The target is a ParB/RepB/Spo0J family partition protein from Lachnospiraceae.

Target sequence (residues cited without a prefix): MINENLMCPSAHNEPGTGSVLVKLEELHSFKEHPFKVERNQELFELRRSIEQEGILVPLLVRKNPYGDGYEIIAGHRRKEAALWAGLENAPVMIRELNNEQAIIAMVDSVRP

Starting antibody Fv (heavy chain H:, light chain L:, each numbered sequentially): VH: QVQLQESGPGLVAPSQSLSITCTVSGFSLSIGLINWVRQPPGKGLEWLGMILVDGTTYYNSALKSRLSISKDNSKSQVFLKMNSLHTDDTARYYCARIHLSDRTYWGQGTTVTVSS VL: DIVLTQSPASLSASVGETVTITCRASGNIYVALAWYQQKQGKSPQLLVYYADKLADGVPSRFSGSGSGTQYSLKINSLQPDDFGSYYCQHDLGDPETFGGGTKLEIK

Predicted structure:
């Protein structure tokens, strides 16, 4: 199927508030609190949803302070499901956060 | 059209290492969702491991200590390395882009014989 | 790890017959199951995904069904080209595994 090879990723900046598309290979797990995401029923259902509708809620990221790319603040499960679904890009919201602010944002993102 | 082609050593001595290259064509972007599967003569399929777009790897737990999967996007290649070979590792080795959908593609496979 | 058990291991049938191959999982796999056909000397080819969805180009005489721990592949009105080996596979959990296979031979 040619379609899956033509799902070309492009970062697209929207003025003001837009999410942008970022290659999944540029997204890194939050280093200070690495996450383990299991391929269970819940993740499988998220993968199926992503295959049908894409990622509807952008991941929250910051510029990676330890190298190239971005560090995920919120959305580790969405990244894992997207990888499993065979996507090459994900929509992200880039925030400027120092280390303390990033930890606080990450802790808040895992609360209900 | 996505195509996969395996290239391996053919014959390897026991206790040595196996290296197989999977060349992927028809992919204009980062390589991902590539699985390695082997099939001993007359036997069934055995999943060995996989590599995702971001370089994350998963391995068959029974073989994990001997396996390494890596990739090079610039060469459109995925690599399988297996250490400490036994004659039981004699098999046809496949690379495959396995997706639980109609976007699954298999290479032709390459036969590796482990023999003194 | 979830183990898949296929039955029968081998099966003889005539052209025109209908056959059913089963795959039982050691735990619930929530339709995360595929069926593959492998002809002698060839690579496996996807037939069915998500337990009951036919892959592109697969004839409608093939059908998959099941849920939970029990799944089946049915082949109606066998054609000469249908003889070969069949494997189920799940991809829920780690690692992804295949069933032991079913060899379908002409009677």
């Amino acid at each position: 199927m040619i379609n899956e090879n033509l799902m070309c990723p492009s970062a697209h900046n929207e003025p003001g508030t837009g999410s942008v598309l970022v290659k999944l290979e540029e997204l890194h797990s939050f280093k200070e609190h690495p996450f383990k995401v299991e391929r269970n029923q819940e993740l499988f259902e998220l993968r199926r949803s992503i295959e049908q509708e894409g990622i509807l809620v952008p991941l929250l990221v910051r510029k990676n302070p330890y190298g190239d790319g971005y560090e995920i603040i919120a959305g580790h499960r969405r990244k894992e499901a997207a990888l499993w679904a065979g996507l090459e890009n994900a929509p992200v919201m880039i925030r400027e956060l120092n280390n303390e602010q990033a930890i606080i944002a990450m802790v808040d993102s895992v609360r209900p | 059209q996505v195509q996969l082609q395996e290239s391996g050593p053919g014959l390897v001595a026991p206790s040595q290492s196996l290296s197989i290259t999977c060349t992927v064509s028809g992919f204009s972007l980062s390589i991902g969702l590539i699985n390695w599967v082997r099939q001993p003569p007359g036997k069934g399929l055995e999943w060995l491991g996989m590599i995702l777009v971001d370089g994350t790897t998963y391995y068959n737990s029974a073989l994990k200590s001997r396996l390494s999967i890596s990739k090079d996007n610039s060469k459109s290649q995925v690599f399988l390395k297996m250490n400490s070979l036994h004659t039981d590792d004699t098999a046809r080795y496949y690379c495959a882009r396995i997706h639980l959908s109609d976007r699954t593609y298999w290479g032709q496979g390459t036969t590796v014989t482990v023999s003194s | 790890d979830i183990v898949l058990t296929q039955s029968p291991a081998s099966l003889s049938a005539s052209v025109g017959e209908t056959v059913t191959i089963t795959c039982r999982a050691s735990g619930n796999i929530y339709v995360a199951l595929a069926w593959y056909q492998q002809k002698q000397g060839k690579s496996p080819q996807l037939l069915v995904y998500y337990a009951d969805k036919l892959a592109d180009g697969v004839p409608s005489r093939f059908s998959g069904s099941g849920s939970g721990t029990q799944y089946s592949l049915k082949i109606n009105s066998l054609q000469p080209d249908d003889f070969g080996s069949y494997y189920c596979q799940h991809d829920l959990g780690d690692p992804e595994t295949f069933g032991g296979g079913t060899k379908l031979e002409i009677k």

All structures and binding outcomes here are computer predictions, not measurements.

## Design 1: H:L29R

H:L29, in CDR-H1, rests against target E88. With H:L29R, predicted association improves over the starting antibody, and this design becomes the reference for subsequent mutations. The arginine only grazes E88, so any benefit may come from longer-range charge attraction.

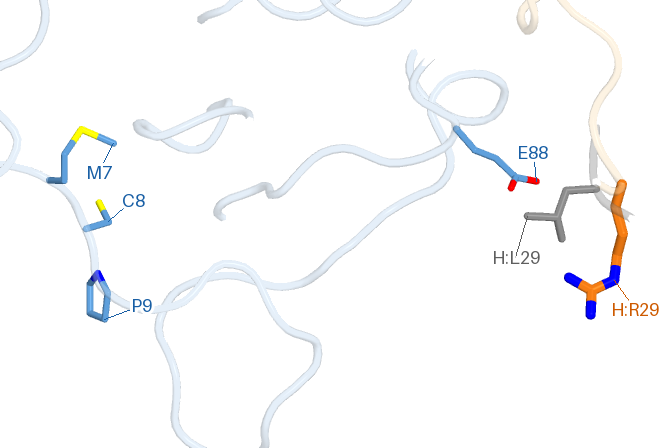
H:L29R near E88, with the old side chain gray, the new one orange and target residues blue. Only one of the repeated predictions is pictured each time, with dashes for its possible hydrogen bonds; the discussion ignores those that don't recur across predictions.

## Design 2: H:L33A/H:V53I

H:L33 (CDR-H1) touches G86, and H:V53 (CDR-H2) contacts L24 and L83. Owing to these mutations, the modelled complex weakens sharply. The alanine makes no stable contact, while the isoleucine keeps L83 but trades L24 for E88. Lost hydrophobic packing at either position could be responsible.

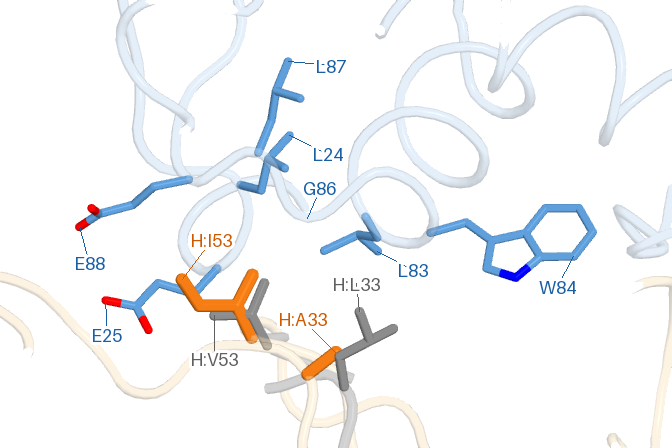
H:L33A/H:V53I with L24, L83, G86 and E88.

## Design 3: H:D54N/H:T56S/H:H99R

In CDR-H2, H:D54 forms a salt bridge with K79 and touches E25 and L83, while H:T56 has no steady partner. H:H99 (CDR-H3) lies against A85 and hydrogen-bonds to its backbone. Following these mutations, predicted binding is essentially unaltered, and the reference stands. H:N54 loses K79, but H:R99 keeps the backbone bond and pairs with E51, so one salt bridge may offset the other.

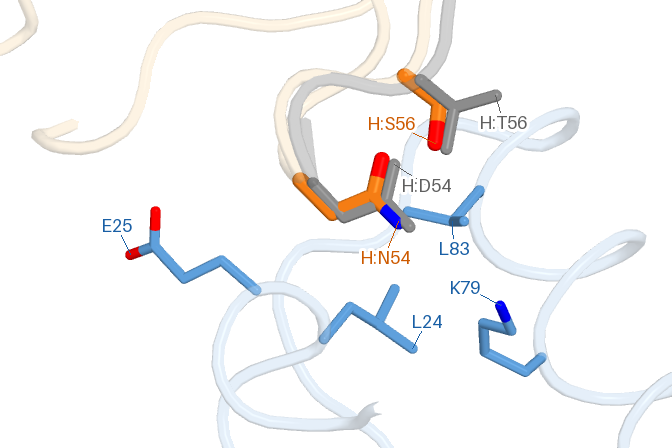
H:D54N/H:T56S with L24, E25, K79 and L83.

## Design 4: L:D94N

L:D94, in CDR-L3, only brushes R39. The predicted outcome is no appreciable change in affinity, and the mutation is not kept. The asparagine has no lasting target contact, while H:H99 gains one with E51. This peripheral charge appears dispensable.

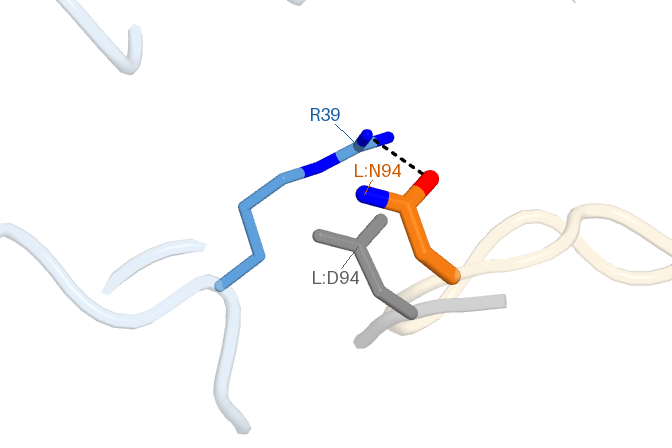
L:D94N beside R39.

## Design 5: H:H99Y

H:H99 sits against A85 and bonds to its backbone. With H:H99Y, predicted association deteriorates. Tyrosine contacts A85 and G86 but loses the hydrogen bond. Histidine and arginine both make that bond, suggesting that a suitably placed donor matters more than a larger ring.

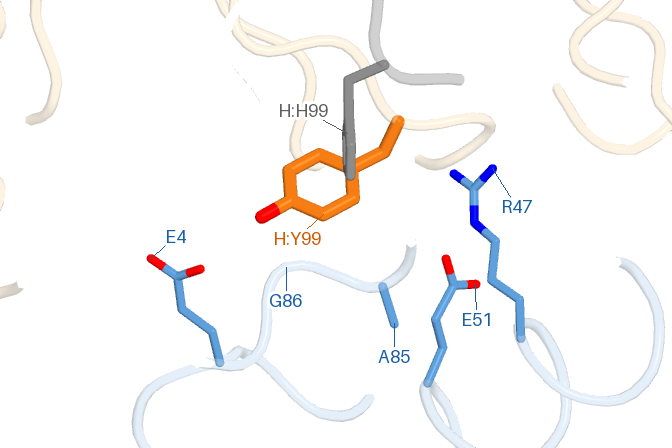
H:H99Y with E51, A85 and G86.

## Design 6: H:L52A

H:L52, in CDR-H2, meets the helical residue L83. Owing to this mutation alone, the modelled complex weakens greatly. Alanine still touches L83 but presumably buries much less of it. Elsewhere, H:H99 gains a hydrogen bond to E51, and L:E96 loses its salt bridge with R39.

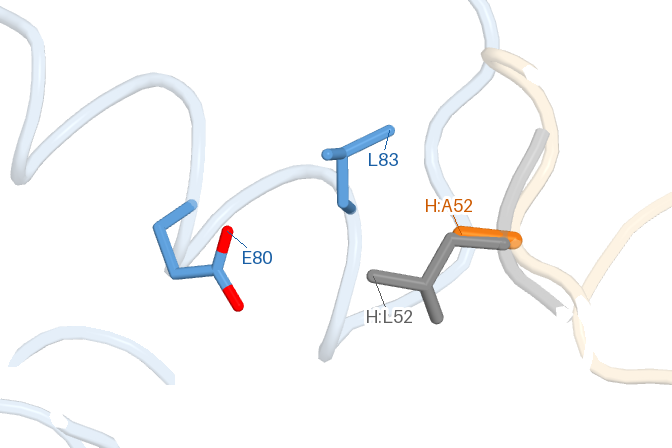
H:L52A with E80 and L83.

## Design 7: H:S30W/L:Y30W

H:S30 (CDR-H1) hydrogen-bonds to E25, and L:Y30 (CDR-L1) leans on Q41. Following these mutations, predicted binding is reduced. H:W30 exchanges E25 for contact with K23 and a hydrogen bond to E88, while L:W30 spreads across N40, Q41 and F44. The L:E96–R39 salt bridge disappears, so the bulky rings may disturb the fit despite covering more surface.

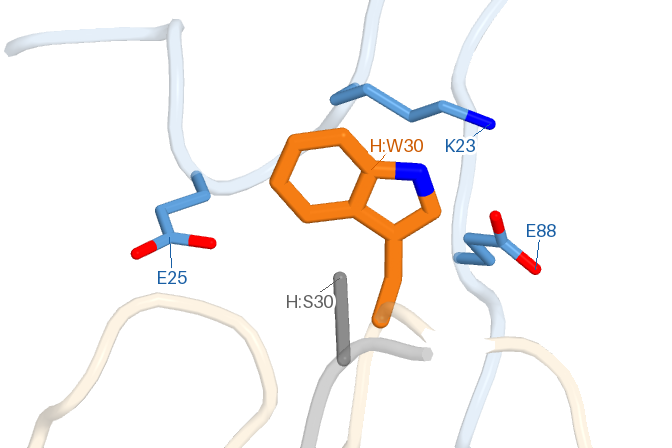
H:S30W with K23, E25 and E88.

## Design 8: H:L100R/H:T104H

In CDR-H3, H:L100 skims R47 and H:T104 makes no consistent contact. The prediction is about the same affinity, and the reference is retained. H:R100 only just reaches E51 and H:H104 has no steady partner, consistent with both lying at the margin of the interface.

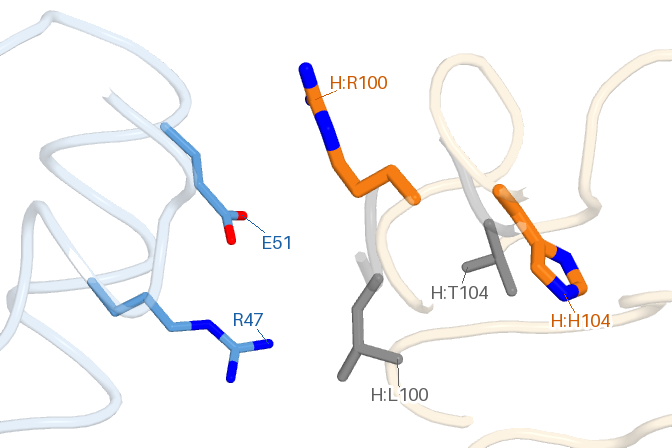
H:L100R/H:T104H with R47 and E51.

## Design 9: H:L52R/L:V31L/L:G93L

H:L52 contacts L83, L:V31 (CDR-L1) grazes F44 and R48, and L:G93 (CDR-L3) shares a backbone hydrogen bond with R39. With these mutations, predicted association holds, and the reference is unchanged.

H:R52 keeps L83, reaches W84 and forms a salt bridge with E80, so a long side chain may substitute for leucine where alanine could not. L:L93 still bonds to R39 and adds L43, F44 and W84, whereas L:L31 only brushes R48. H:Y58 loses R39 and E80, and L:E96 loses R39, which may cancel the gains.

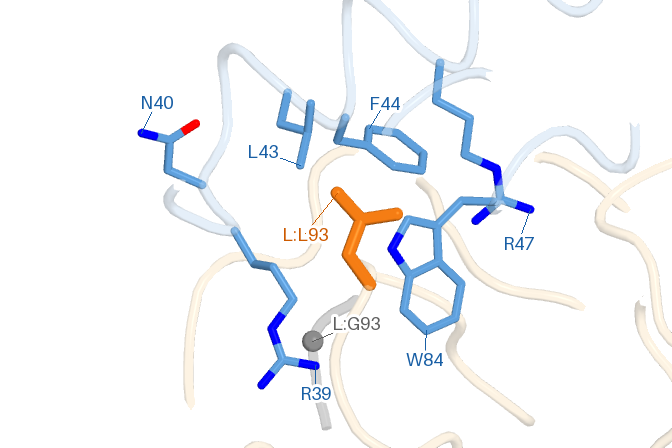
L:G93L with R39, L43, F44 and W84, the old binder superimposed on the new pose.

## Design 10: H:L33D/L:D91V

H:L33 touches G86, and L:D91 (CDR-L3) forms a salt bridge with R47. Owing to these mutations, the modelled complex weakens severely. No reliable binding mode emerges, so the new contacts are unknown. Either placing a charge at a hydrophobic position or removing the partner of R47 could be costly.

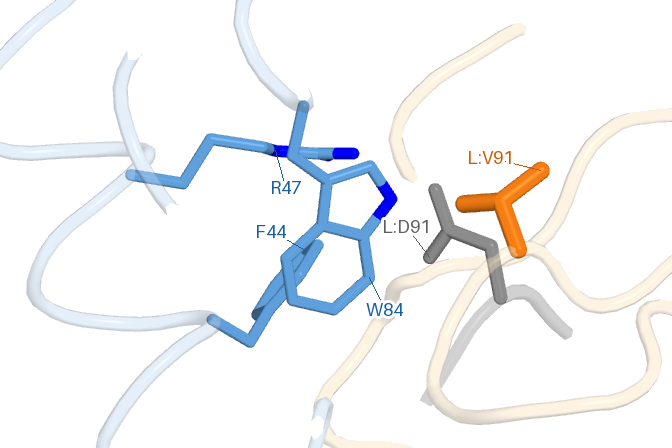
L:D91V with F44, R47 and W84.

## Design 11: L:Y50F/L:D91H/L:L92N

L:Y50 (CDR-L2) lies against F44 and R48 and hydrogen-bonds to R47 and E51. In CDR-L3, L:D91 pairs with R47 and L:L92 contacts F44. Following these mutations, predicted binding is greatly reduced. L:F50, lacking the hydroxyl, retains only R48. L:H91 replaces the salt bridge with a backbone hydrogen bond, and L:N92 sets a polar group against F44. Each change plausibly harms the fit to this helix, and new contacts elsewhere do not appear to compensate.

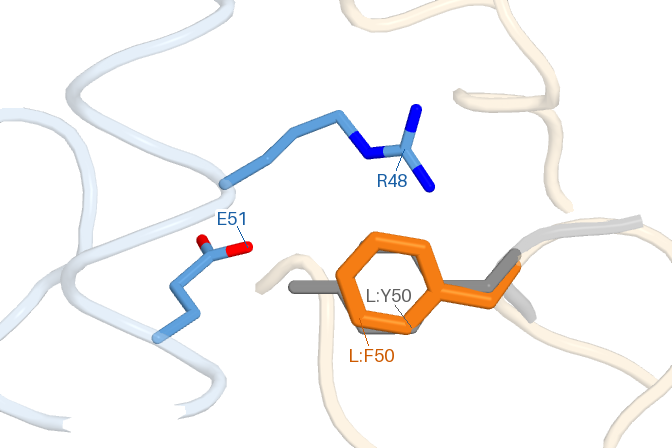
L:Y50F with R48 and E51, the old binder superimposed on the new pose.

## Design 12: H:L100R/L:Y30G

H:L100 lightly contacts R47, and L:Y30 rests on Q41. The predicted outcome is a gain of affinity, making this the new reference. L:G30 all but releases Q41, and L:V31 settles against F44. H:R100 lies near the like-charged R47, which does not explain a gain. Since H:L100R was neutral alongside H:T104H, removal of the tyrosine is the likelier cause, though it is not tested alone.

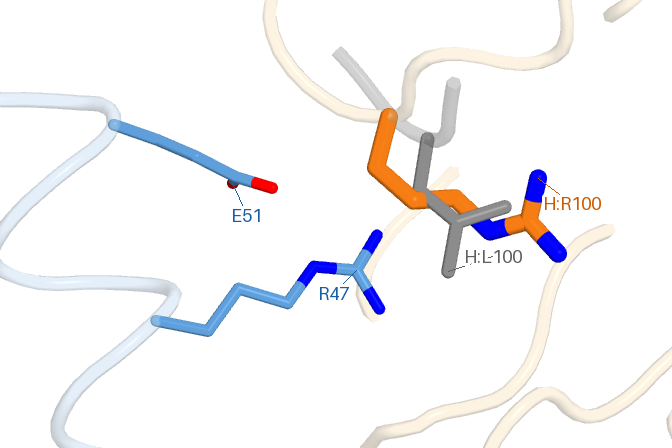
H:L100R with R47 and E51.

## Design 13: H:D54F/H:R97L/L:V31W

H:D54 pairs with K79, H:R97 (CDR-H3) grazes G86, and L:V31 contacts F44 and R48. With these mutations, predicted association deteriorates markedly. H:F54 loses K79 and lies against L24, E25 and L83, H:L97 has no stable contact, and L:W31 keeps only R48. The H:L52–L83, H:V53–L24 and H:H99–A85 interactions also vanish, despite new contacts around R47, E51 and Q52. The large rings may displace neighboring loops.

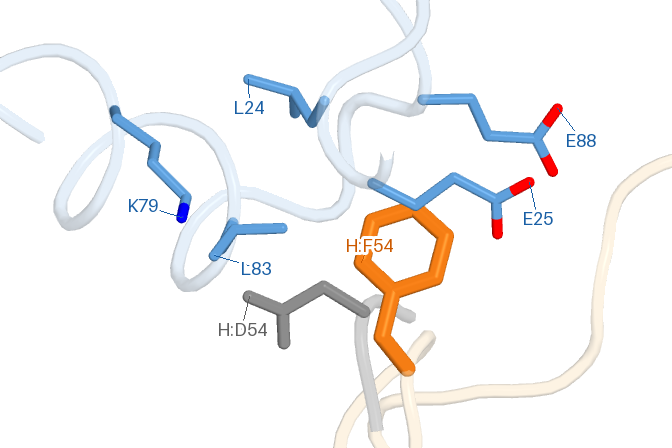
H:D54F with L24, E25, K79 and L83.

## Design 14: H:I31V/H:S101R/L:P95E

H:S101 (CDR-H3) touches E51, while H:I31 (CDR-H1) and L:P95 (CDR-L3) lack steady contacts. Owing to these mutations, the modelled complex strengthens and becomes the reference. H:R101 extends along E51 and Q52, while the other new residues remain unengaged. L:E96 gains a hydrogen bond to W84, although H:L33–W84, H:V53–L83 and L:V31–F44 contacts lapse. A long cation beside E51 may help, but indirect effects of the other mutations cannot be excluded.

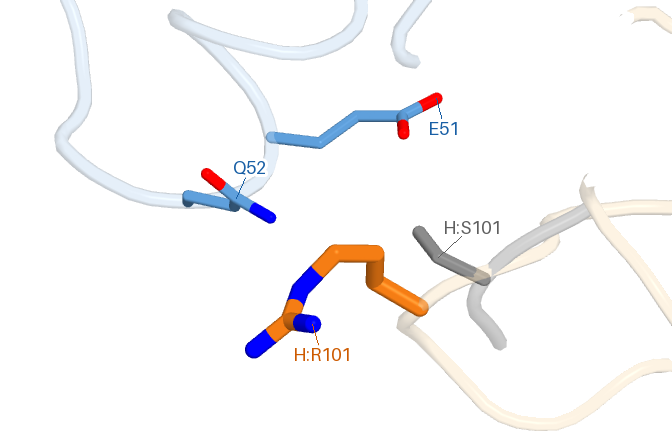
H:S101R with E51 and Q52.

## Design 15: H:D54T/H:Y58H

In CDR-H2, H:D54 pairs with K79, and H:Y58 lies against R39 and hydrogen-bonds to it. Following these mutations, predicted binding is reduced, and the reference stands. H:T54 keeps E25 and L83 but loses the salt bridge, and H:H58 touches R39 without bonding. H:S30–E88 and H:L52–L83 interactions are also lost. Unlike in design 3, no new charge pair appears that might compensate.

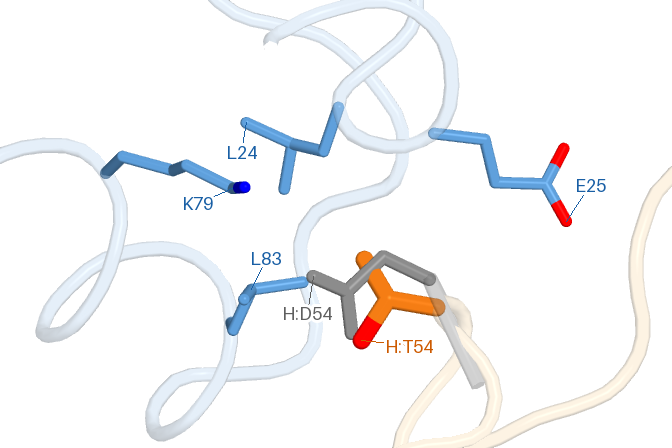
H:D54T with L24, E25, K79 and L83.

## Final design and target preferences

Design 14 is the best overall, with a confidently modelled interface and far better predicted binding than the start. It carries H:L29R/H:I31V/H:L100R/H:S101R/L:Y30G/L:P95E.

Final sequence: VH: QVQLQESGPGLVAPSQSLSITCTVSGFSRSVGLINWVRQPPGKGLEWLGMILVDGTTYYNSALKSRLSISKDNSKSQVFLKMNSLHTDDTARYYCARIHRRDRTYWGQGTTVTVSS VL: DIVLTQSPASLSASVGETVTITCRASGNIGVALAWYQQKQGKSPQLLVYYADKLADGVPSRFSGSGSGTQYSLKINSLQPDDFGSYYCQHDLGDEETFGGGTKLEIK

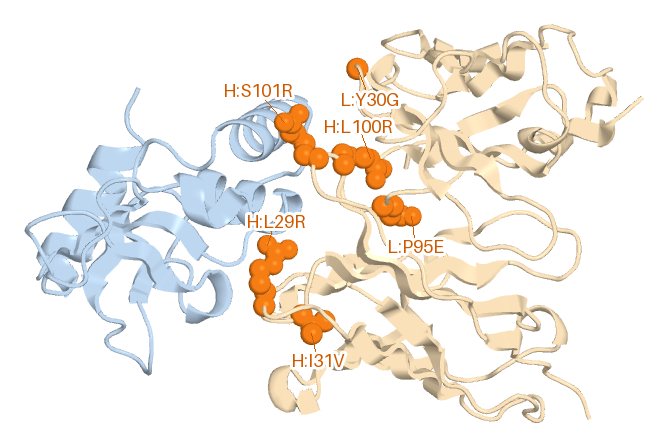
The final complex, with the target pale blue, the binder pale orange and the mutated side chains as orange spheres.

The predictions favor hydrophobic cover for L83, L24 and F44, supplied by H:L52, H:V53, L:Y50 and L:L92. Around these, they favor acidic side chains facing the target's basic residues: L:D91 for R47, L:E96 for R39 and, perhaps less strictly, H:D54 for K79. The favored hydrogen-bonding groups are a small hydroxyl at H:30 for E25 and E88, tyrosines at L:50 and H:58 for E51 and R39, and histidine or possibly arginine at H:99 for the A85 backbone. Arginines at H:29 and H:101 appear to suit the acidic edges at E88 and E51, and a small residue seems preferable at L:30.

Single mutations argue against alanine at H:52 and tyrosine at H:99. Less certainly, because the mutations come in combination, the predictions disfavor replacing H:L33 or L:D91, removing the L:Y50 hydroxyl, and placing bulky aromatics at H:30, H:54, L:30 or L:31.